User: How can a small helical binder cover a site where oily side chains are interspersed with arginines and exposed backbone? The target is protein E6 from Camelus dromedarius papillomavirus 1.

Target sequence: MPLKKWSDYNNLPCLFCGKLLDGVEALRCEWKKINVVTRHGADWAVCTLCLKQALLIESRLYATVWVKPSLTGDDEKDLVIRCHICGGILSDSEKDRHFVHKEPYIYRRGHLRGRCYDCTSDGLRATN

Starting 92-residue minibinder: QEEEEEELLLTLAIYILLAEALGEEPGDEVAEILADPGGKSPKGQRFLRNFERFRKDPDFRRLFRNFTRRMGPERIARLLEFLKEAREELAQ

Computed backbone of the complex, before any changes:
């Protein structure tokens, strides 16, 4: 099946706030591989702000288990792992950072989460 | 009491629909609460205890209120309708 494109998200309403996605938000959905949610014959996406807010509330409601990177750092490369802050999908480079720096993943809501480059403080914050 | 139940139902709707949007499962906590609203499962009970604690937390109240005010009452009602559909799909 073809991957979803920017045009598939453009002008869809956000599932949570109802605001129509502009081109920037549509591109972000494409990058994050956000599924279009279909209900009552209408399609919805999720905007950046609502995604971040939902994940922040998730961090307060769901239990968090810290998970060490695998022994070689390679097992994670077969998994889709999202950033626990913004929902973006981690690249292999971002997974390598977890291995090299011994930064734990978190397990929340049945899924591994990590931290992407954009959501990290490069050296300003050592741990939680 | 009725406001607390609505907030819980809205929360369940949010995370079922978020999981769908992310291509994920909604998580055992939500599924177990929907299957047994009396809340006897350990994962369901843990989620409900966290929900009760965080409802009393001023920072959580502010965060949750800000999020739900972005939705507005019509969207909230729509999400609760979507919860009913999602529950039926999970029961299949």
């Amino acid at each position: 099946m073809p991957l979803k494109k920017w045009s598939d998200y453009n002008n869809l309403p956000c599932l949570f706030c109802g605001k129509l996605l502009d081109g920037v938000e549509a591109l972000r959905c494409e990058w994050k591989k956000i599924n279009v949610v279909t209900r009552h014959g209408a399609d919805w996406a999720v905007c950046t702000l609502c995604l971040k807010q939902a994940l922040l509330i998730e961090s307060r409601l769901y239990a968090t288990v810290w998970v060490k990177p695998s022994l070689t750092g390679d097992d994670e490369k077969d998994l889709v792992i999202r950033c626990h802050i913004c929902g973006g999908i981690l690249s292999d480079s971002e997974k390598d950072r977890h291995f090299v720096h011994k930064e734990p993943y978190i397990y929340r809501r049945g899924h591994l989460r990590g931290r992407c480059y954009d959501c990290t403080s490069d050296g300003l914050r050592a741990t939680n | 009491q009725e406001e607390e139940e609505e907030e819980l139902l809205l929360t369940l709707a949010i995370y079922i629909l978020l999981a769908e949007a992310l291509g994920e499962e909604p998580g055992d906590e939500v599924a177990e609460i929907l299957a047994d609203p009396g809340g006897k499962s350990p994962k369901g009970q843990r989620f409900l205890r966290n929900f009760e604690r965080f409802r009393k937390d001023p920072d959580f109240r502010r965060l949750f209120r800000n999020f739900t005010r972005r939705m507005g009452p019509e969207r909230i009602a729509r999400l609760l309708e979507f919860l009913k559909e999602a529950r039926e799909e999970l029961a299949q």

Reply: It has to shield nonpolar surface from water while leaving charged and polar groups with partners or access to solvent. The starting design, our current lead, meets the site with five helices and a loop. Nothing here has been made or tested; structures and binding effects alike are computed.

User: Does F47H, in the binder's helix 3, favour binding or disfavour it?

Reply: Neither, the prediction suggests, so the current lead stays. Binder F47 rests against target L61 and Y62, whereas the more polar histidine finds no lasting partner. Binder Y15 also loses hydrogen bonds to the target backbone, but binder L17 and L79 reach target F16, which may compensate.

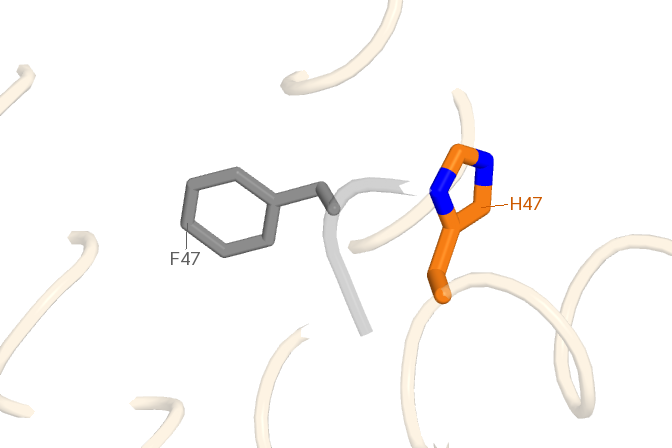
F47H, with the old binder laid onto the new pose, the old side chain gray and the new one orange; target residues, otherwise blue, are too distant to be drawn. These views use one predicted model apiece and draw its polar contacts as dashes; some don't hold up in repeat predictions, and the text doesn't count them.

User: Is binding preserved, improved or reduced following E24Y in the loop after helix 1, together with F64Q in helix 4?

Reply: Greatly reduced, as modelled, and the pair is dropped. Binder E24 forms salt bridges with target R82, R109 and R113. Tyrosine still lies against target R82, H111 and R113 but offers no negative charge. Meanwhile, binder F64 grazes target I57, and glutamine loses that contact. Either mutation, or both, could be responsible.

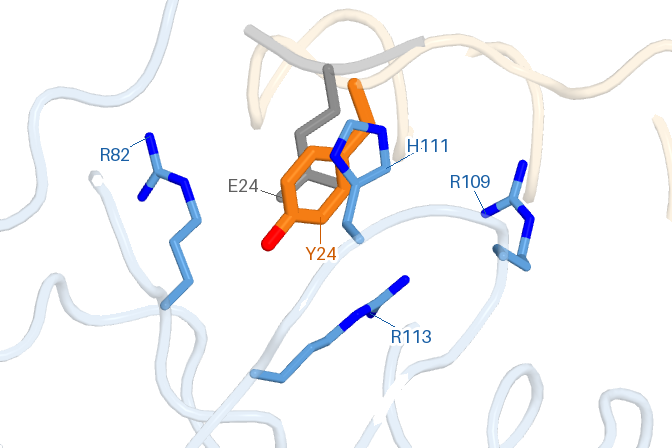
E24Y beside target R82, R109, H111 and R113.

User: How does F67E, in helix 4, alter the interaction?

Reply: The predicted interaction is diminished, so F67 stays. Its ring nestles among target F16, C50, Q53, A54 and I57, while glutamate only skims C50 and Q53. A carboxylate probably suits this largely nonpolar patch poorly, covering less of it and being costly to remove from water.

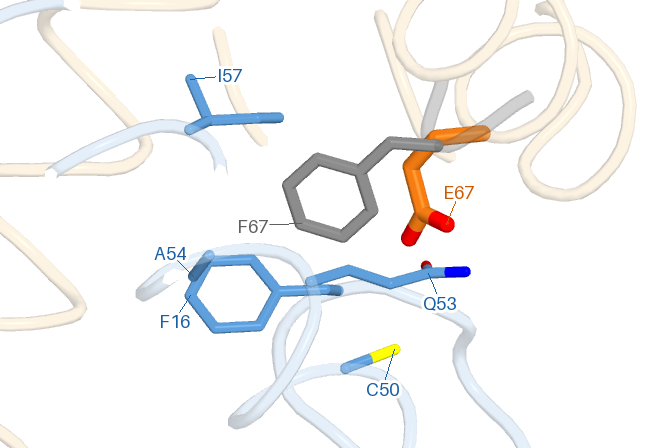
F67E with target F16, C50, Q53, A54 and I57.

User: Would F67L hurt how this binder sticks?

Reply: Yes, it's predicted to hurt, and it is set aside. Leucine keeps target C50 and I57 but loses F16, Q53 and A54. Taken with the glutamate result, this suggests that being nonpolar is not enough here, and that the ring's breadth matters.

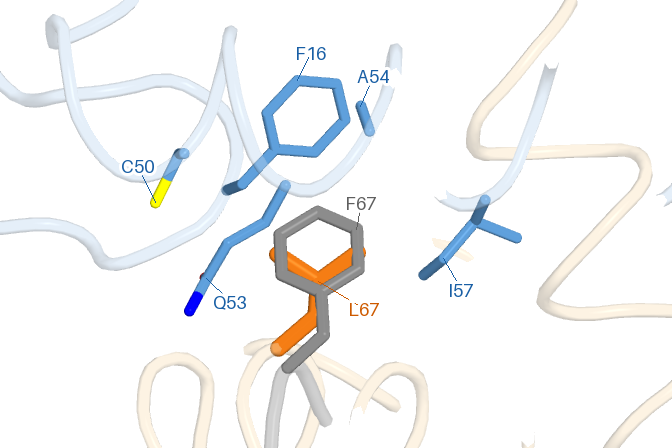
F67L with target F16, C50, Q53, A54 and I57.

User: Do E20R and A21L together, in helix 1, favour binding or disfavour it?

Reply: Neither, by prediction, and they are not kept. Binder R20 replaces a salt bridge to target R39 with a like charge nearby. Binder L21 reaches further than alanine, touching target L15, F16, I34, V37, A45 and V46. Both positions retain backbone hydrogen bonds to target N35. Extra packing might offset repulsion, but this round cannot separate them.

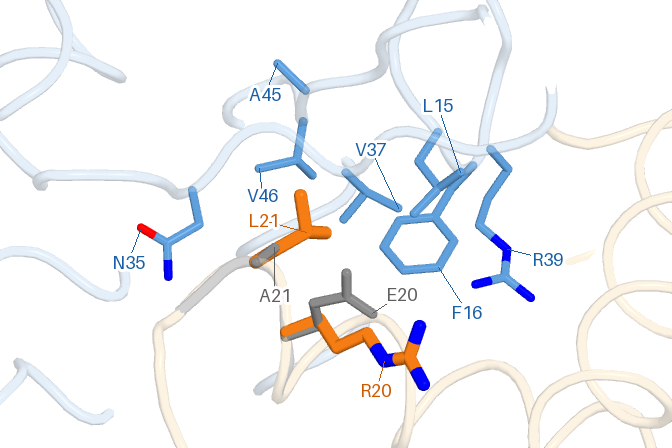
E20R and A21L among target L15, F16, N35, V37, R39, A45 and V46.

User: Is binding preserved, improved or reduced following E89Q, in helix 5?

Reply: Preserved, in the prediction, leaving the current lead unchanged. Binder E89 pairs with target R39, while neutral glutamine has no stable contact. That salt bridge seems dispensable, perhaps because binder E20 and E85 also pair with the same arginine.

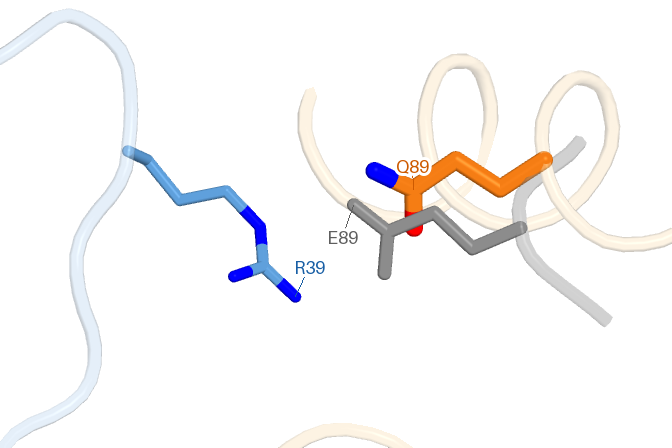
E89Q near target R39.

User: State how R70Y, in helix 4, alters the interaction.

Reply: It leaves the computed interaction about as strong, so R70 remains. Both side chains lie against target C17 and L49. Tyrosine adds target C50 and hydrogen-bonds to K19 instead of Q53, while binder Y15 loses its bonds to the target backbone. It looks like an even trade.

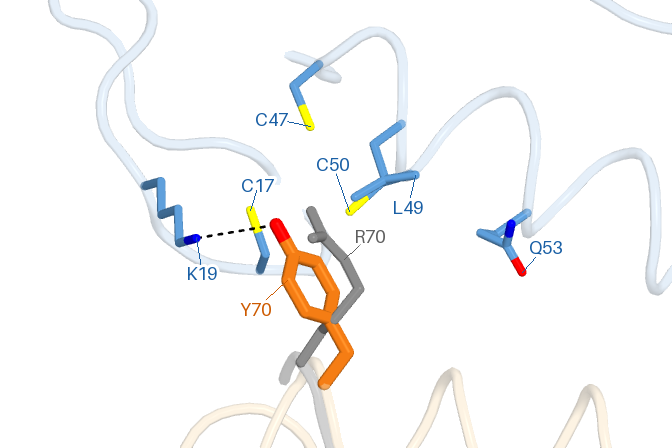
R70Y with target C17, K19, C47, L49, C50 and Q53.

User: Would F60L, also in helix 4, hurt binding?

Reply: No real effect is expected, and it is not adopted. Binder F60 touches target I57 and L61, whereas leucine leans on target R60. Binder F54 shifts from target R60 to I57, so these neighbours may cover for each other.

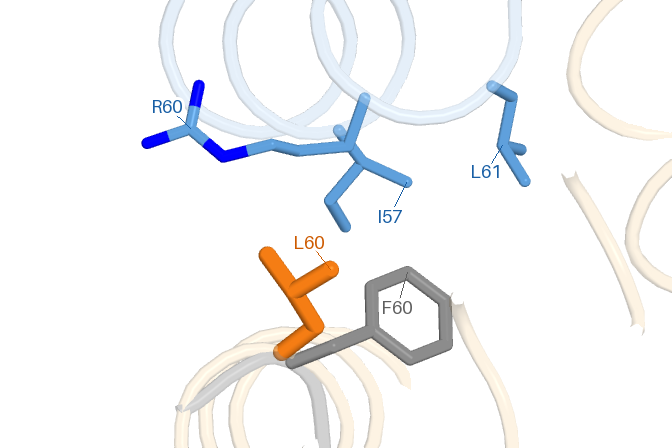
F60L beside target I57, R60 and L61.

User: Does A21Q, in helix 1, favour binding or disfavour it?

Reply: Neither, it seems from the model, so alanine stays. Glutamine retains the backbone bond to target N35, adds contact with target L15, V37 and V46, and hydrogen-bonds to the backbone of A45. However, binder F82 loses target L15 and W44. As in the round with leucine here, more local contact brings no net predicted gain.

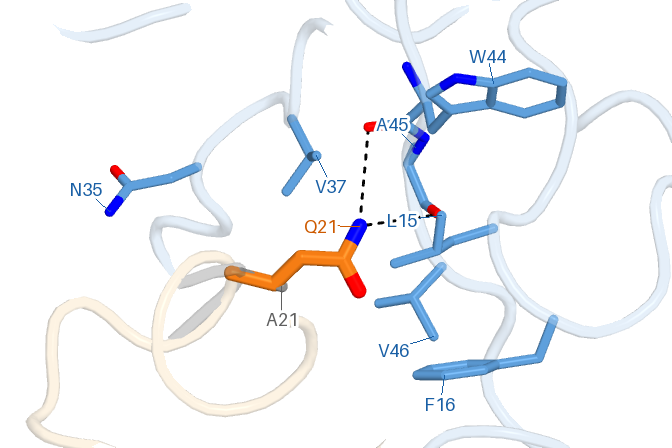
A21Q among target L15, F16, N35, V37, W44, A45 and V46.

User: Is binding preserved, improved or reduced following the loop mutation E25K?

Reply: It is predicted to be preserved, and the current lead stands. Glutamate and lysine both hydrogen-bond to target R109 and H111 through their backbone, which probably explains why reversing the side chain's charge is tolerated.

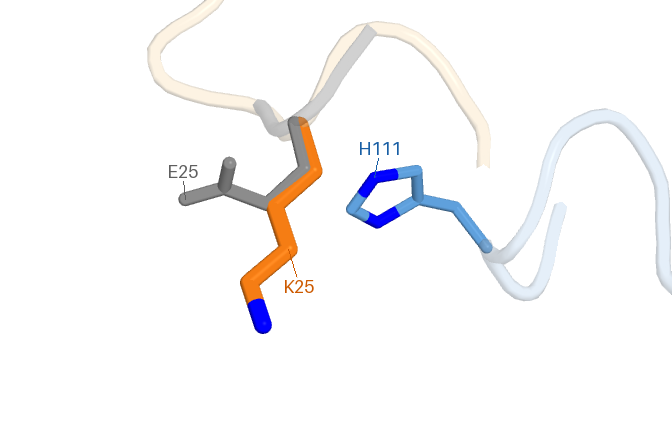
E25K beside target H111.

User: How does E89N, in helix 5, alter the interaction?

Reply: Its modelled strength is essentially unaltered, so E89 is retained. Asparagine, like glutamine, gives up the salt bridge to target R39 and finds no replacement. Both amides point to this charge contributing little.

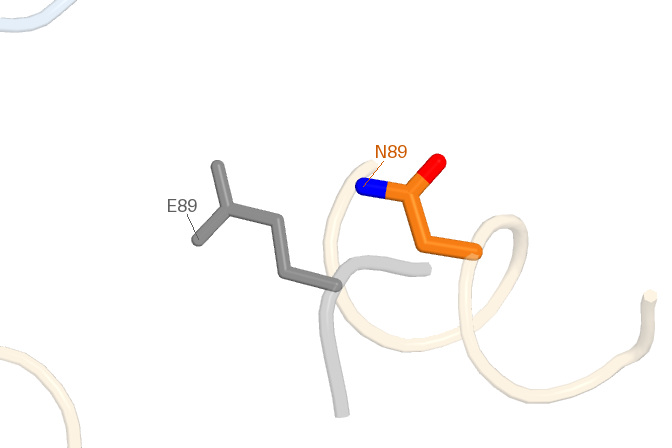
E89N, with the old binder laid onto the new pose and no target residue close enough to draw.

User: Would A19S, in helix 1, hurt the binder's grip?

Reply: No, the prediction shows little effect, and it is not carried forward. Alanine just brushes target R109, while serine's hydroxyl hydrogen-bonds to it. That bond may merely replace one with water.

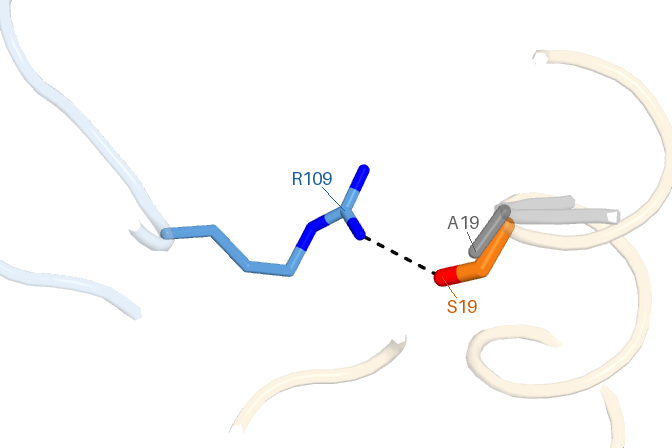
A19S near target R109.

User: Does L18M, in the same helix, favour binding or disfavour it?

Reply: Neither, as computed, so leucine stays. Binder L18 contacts target F16 and A54. The longer methionine keeps A54 and exchanges F16 for target L51, L55 and E58, while binder Y15 and R70 each lose hydrogen bonding. The gains and losses appear to balance.

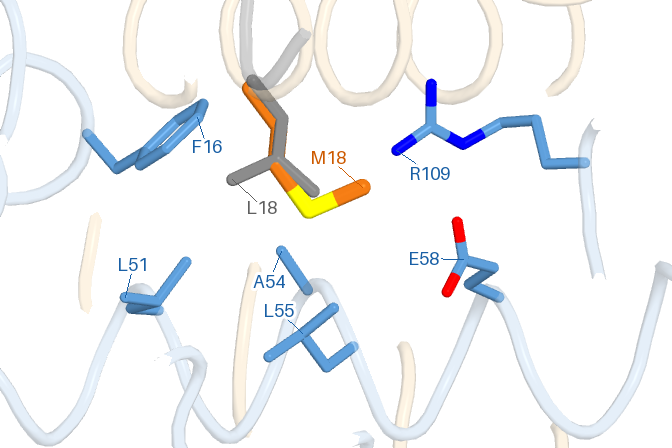
L18M with target F16, L51, A54, L55, E58 and R109.

User: Is binding preserved, improved or reduced following L63D in helix 4 plus A86V in helix 5?

Reply: Improved, according to the prediction, and this becomes the current lead. Binder D63 keeps leucine's contact with target L56 and adds a salt bridge to target R60. Binder position 86 only grazes target R39, before and after. Elsewhere, binder E29 gains a hydrogen bond to target Y62, while binder Y15 loses its bonds to the backbone of target A54 and E58. The new charge pair is a plausible cause, but neither mutation is examined alone.

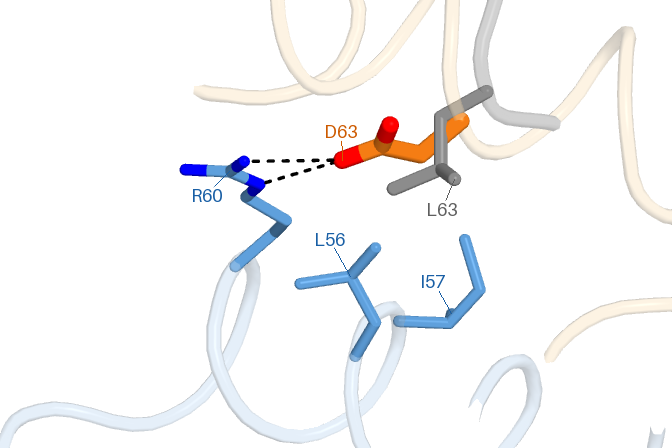
L63D beside target L56, I57 and R60.

User: State how Y15M, in helix 1 of this new lead, alters the interaction.

Reply: The predicted interaction is enhanced, so M15 joins D63 and V86 in the current lead. Binder Y15, already without its bonds to the target backbone, lies against target E58, L61 and Y62. Methionine keeps E58 and Y62 and reaches I57 instead of L61. Binder L18 also gains target L55 and E58. A flexible nonpolar chain may let helix 1 settle better, despite some hydrogen bonding lost elsewhere.

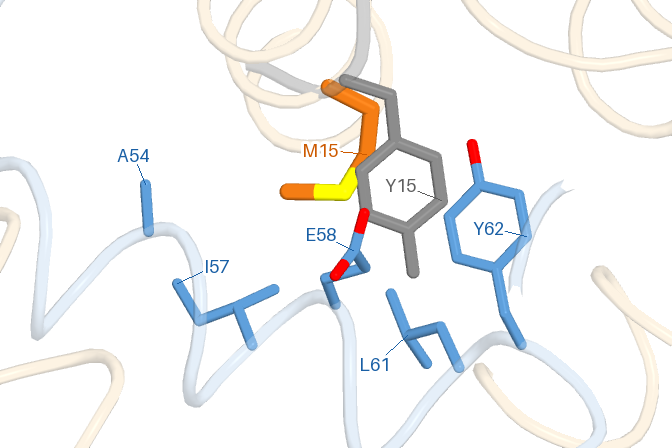
Y15M with target A54, I57, E58, L61 and Y62.

User: Would F64L, in helix 4, hurt binding?

Reply: Yes, it's expected to hurt, so F64 stays. Both side chains touch target I57, so the direct contact does not explain it. Binder P26 and E29 lose target Y62, and binder N50 loses its bond to the backbone of target L61. Perhaps the ring helps position the binder's helices, which would also fit the round containing F64Q.

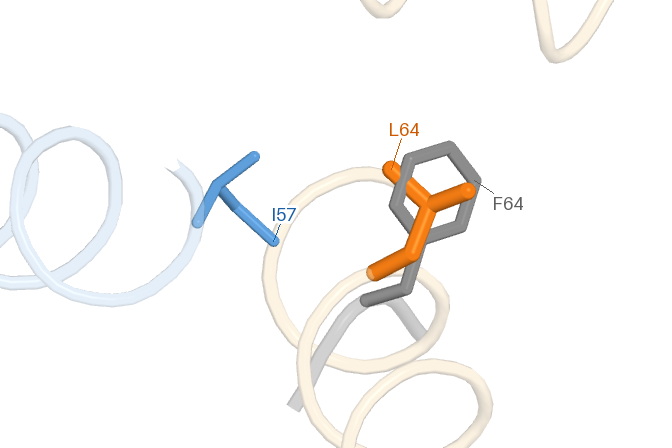
F64L beside target I57.

User: Do A19F in helix 1 and E85D in helix 5 together favour binding or disfavour it?

Reply: They disfavour it in the prediction and are discarded. Where alanine skims target R109, phenylalanine presses against target E58, Y62 and R109. Binder D85 keeps glutamate's hydrogen bond to target H40. Elsewhere, binder D57 loses a salt bridge to target R60, and binder P26 and R75 lose hydrogen bonds. The bulky ring or the shorter acid may shift the fit; this round cannot say which.

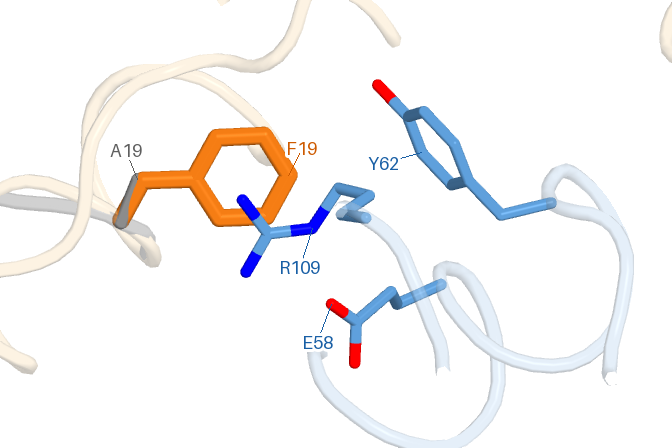
A19F with target E58, Y62 and R109.

User: Which design comes out best overall?

Reply: The one carrying Y15M, L63D and A86V. It is predicted to bind far better than the start, with a confidently modelled interface.

Final sequence: QEEEEEELLLTLAIMILLAEALGEEPGDEVAEILADPGGKSPKGQRFLRNFERFRKDPDFRRDFRNFTRRMGPERIARLLEFLKEVREELAQ

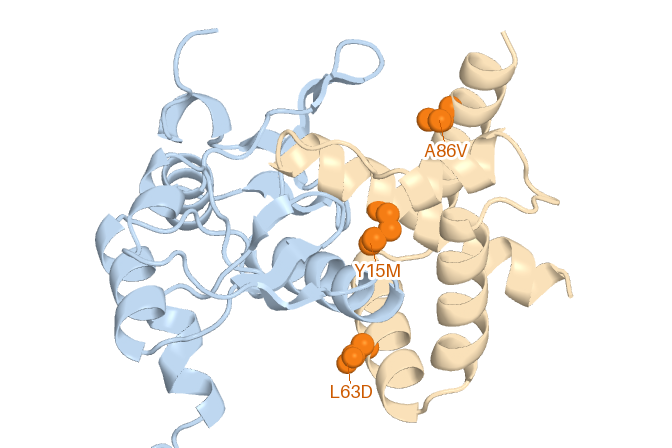
The whole final complex, with the target pale blue, the binder pale orange and the side chains changed by Y15M, L63D and A86V as orange spheres.

User: What does this target want from a binder?

Reply: The predictions favour a nonpolar centre built on helices 1 and 4. Binder I14, L17, L18 and F67 cover the region around target L15, F16 and A54, while helix 3 phenylalanines meet target R60, L61 and Y62. Phenylalanine is preferred at binder positions 64 and 67, and methionine over tyrosine at 15, at least alongside D63 and V86.

Around that centre, they favour acids facing certain arginines: binder E24 by target R109 and R113, and binder D63 by target R60, though the evidence for each comes from paired mutations. Binder positions 20, 21 and 25 hydrogen-bond through their backbone and tolerate the changes tried, and the acid at 89 seems optional.

They argue against a smaller or charged side chain at binder position 67, leucine at 64, and the combinations E24Y with F64Q and A19F with E85D. An added contact often brings no predicted gain, so each is best weighed against what the rest of the interface gives up.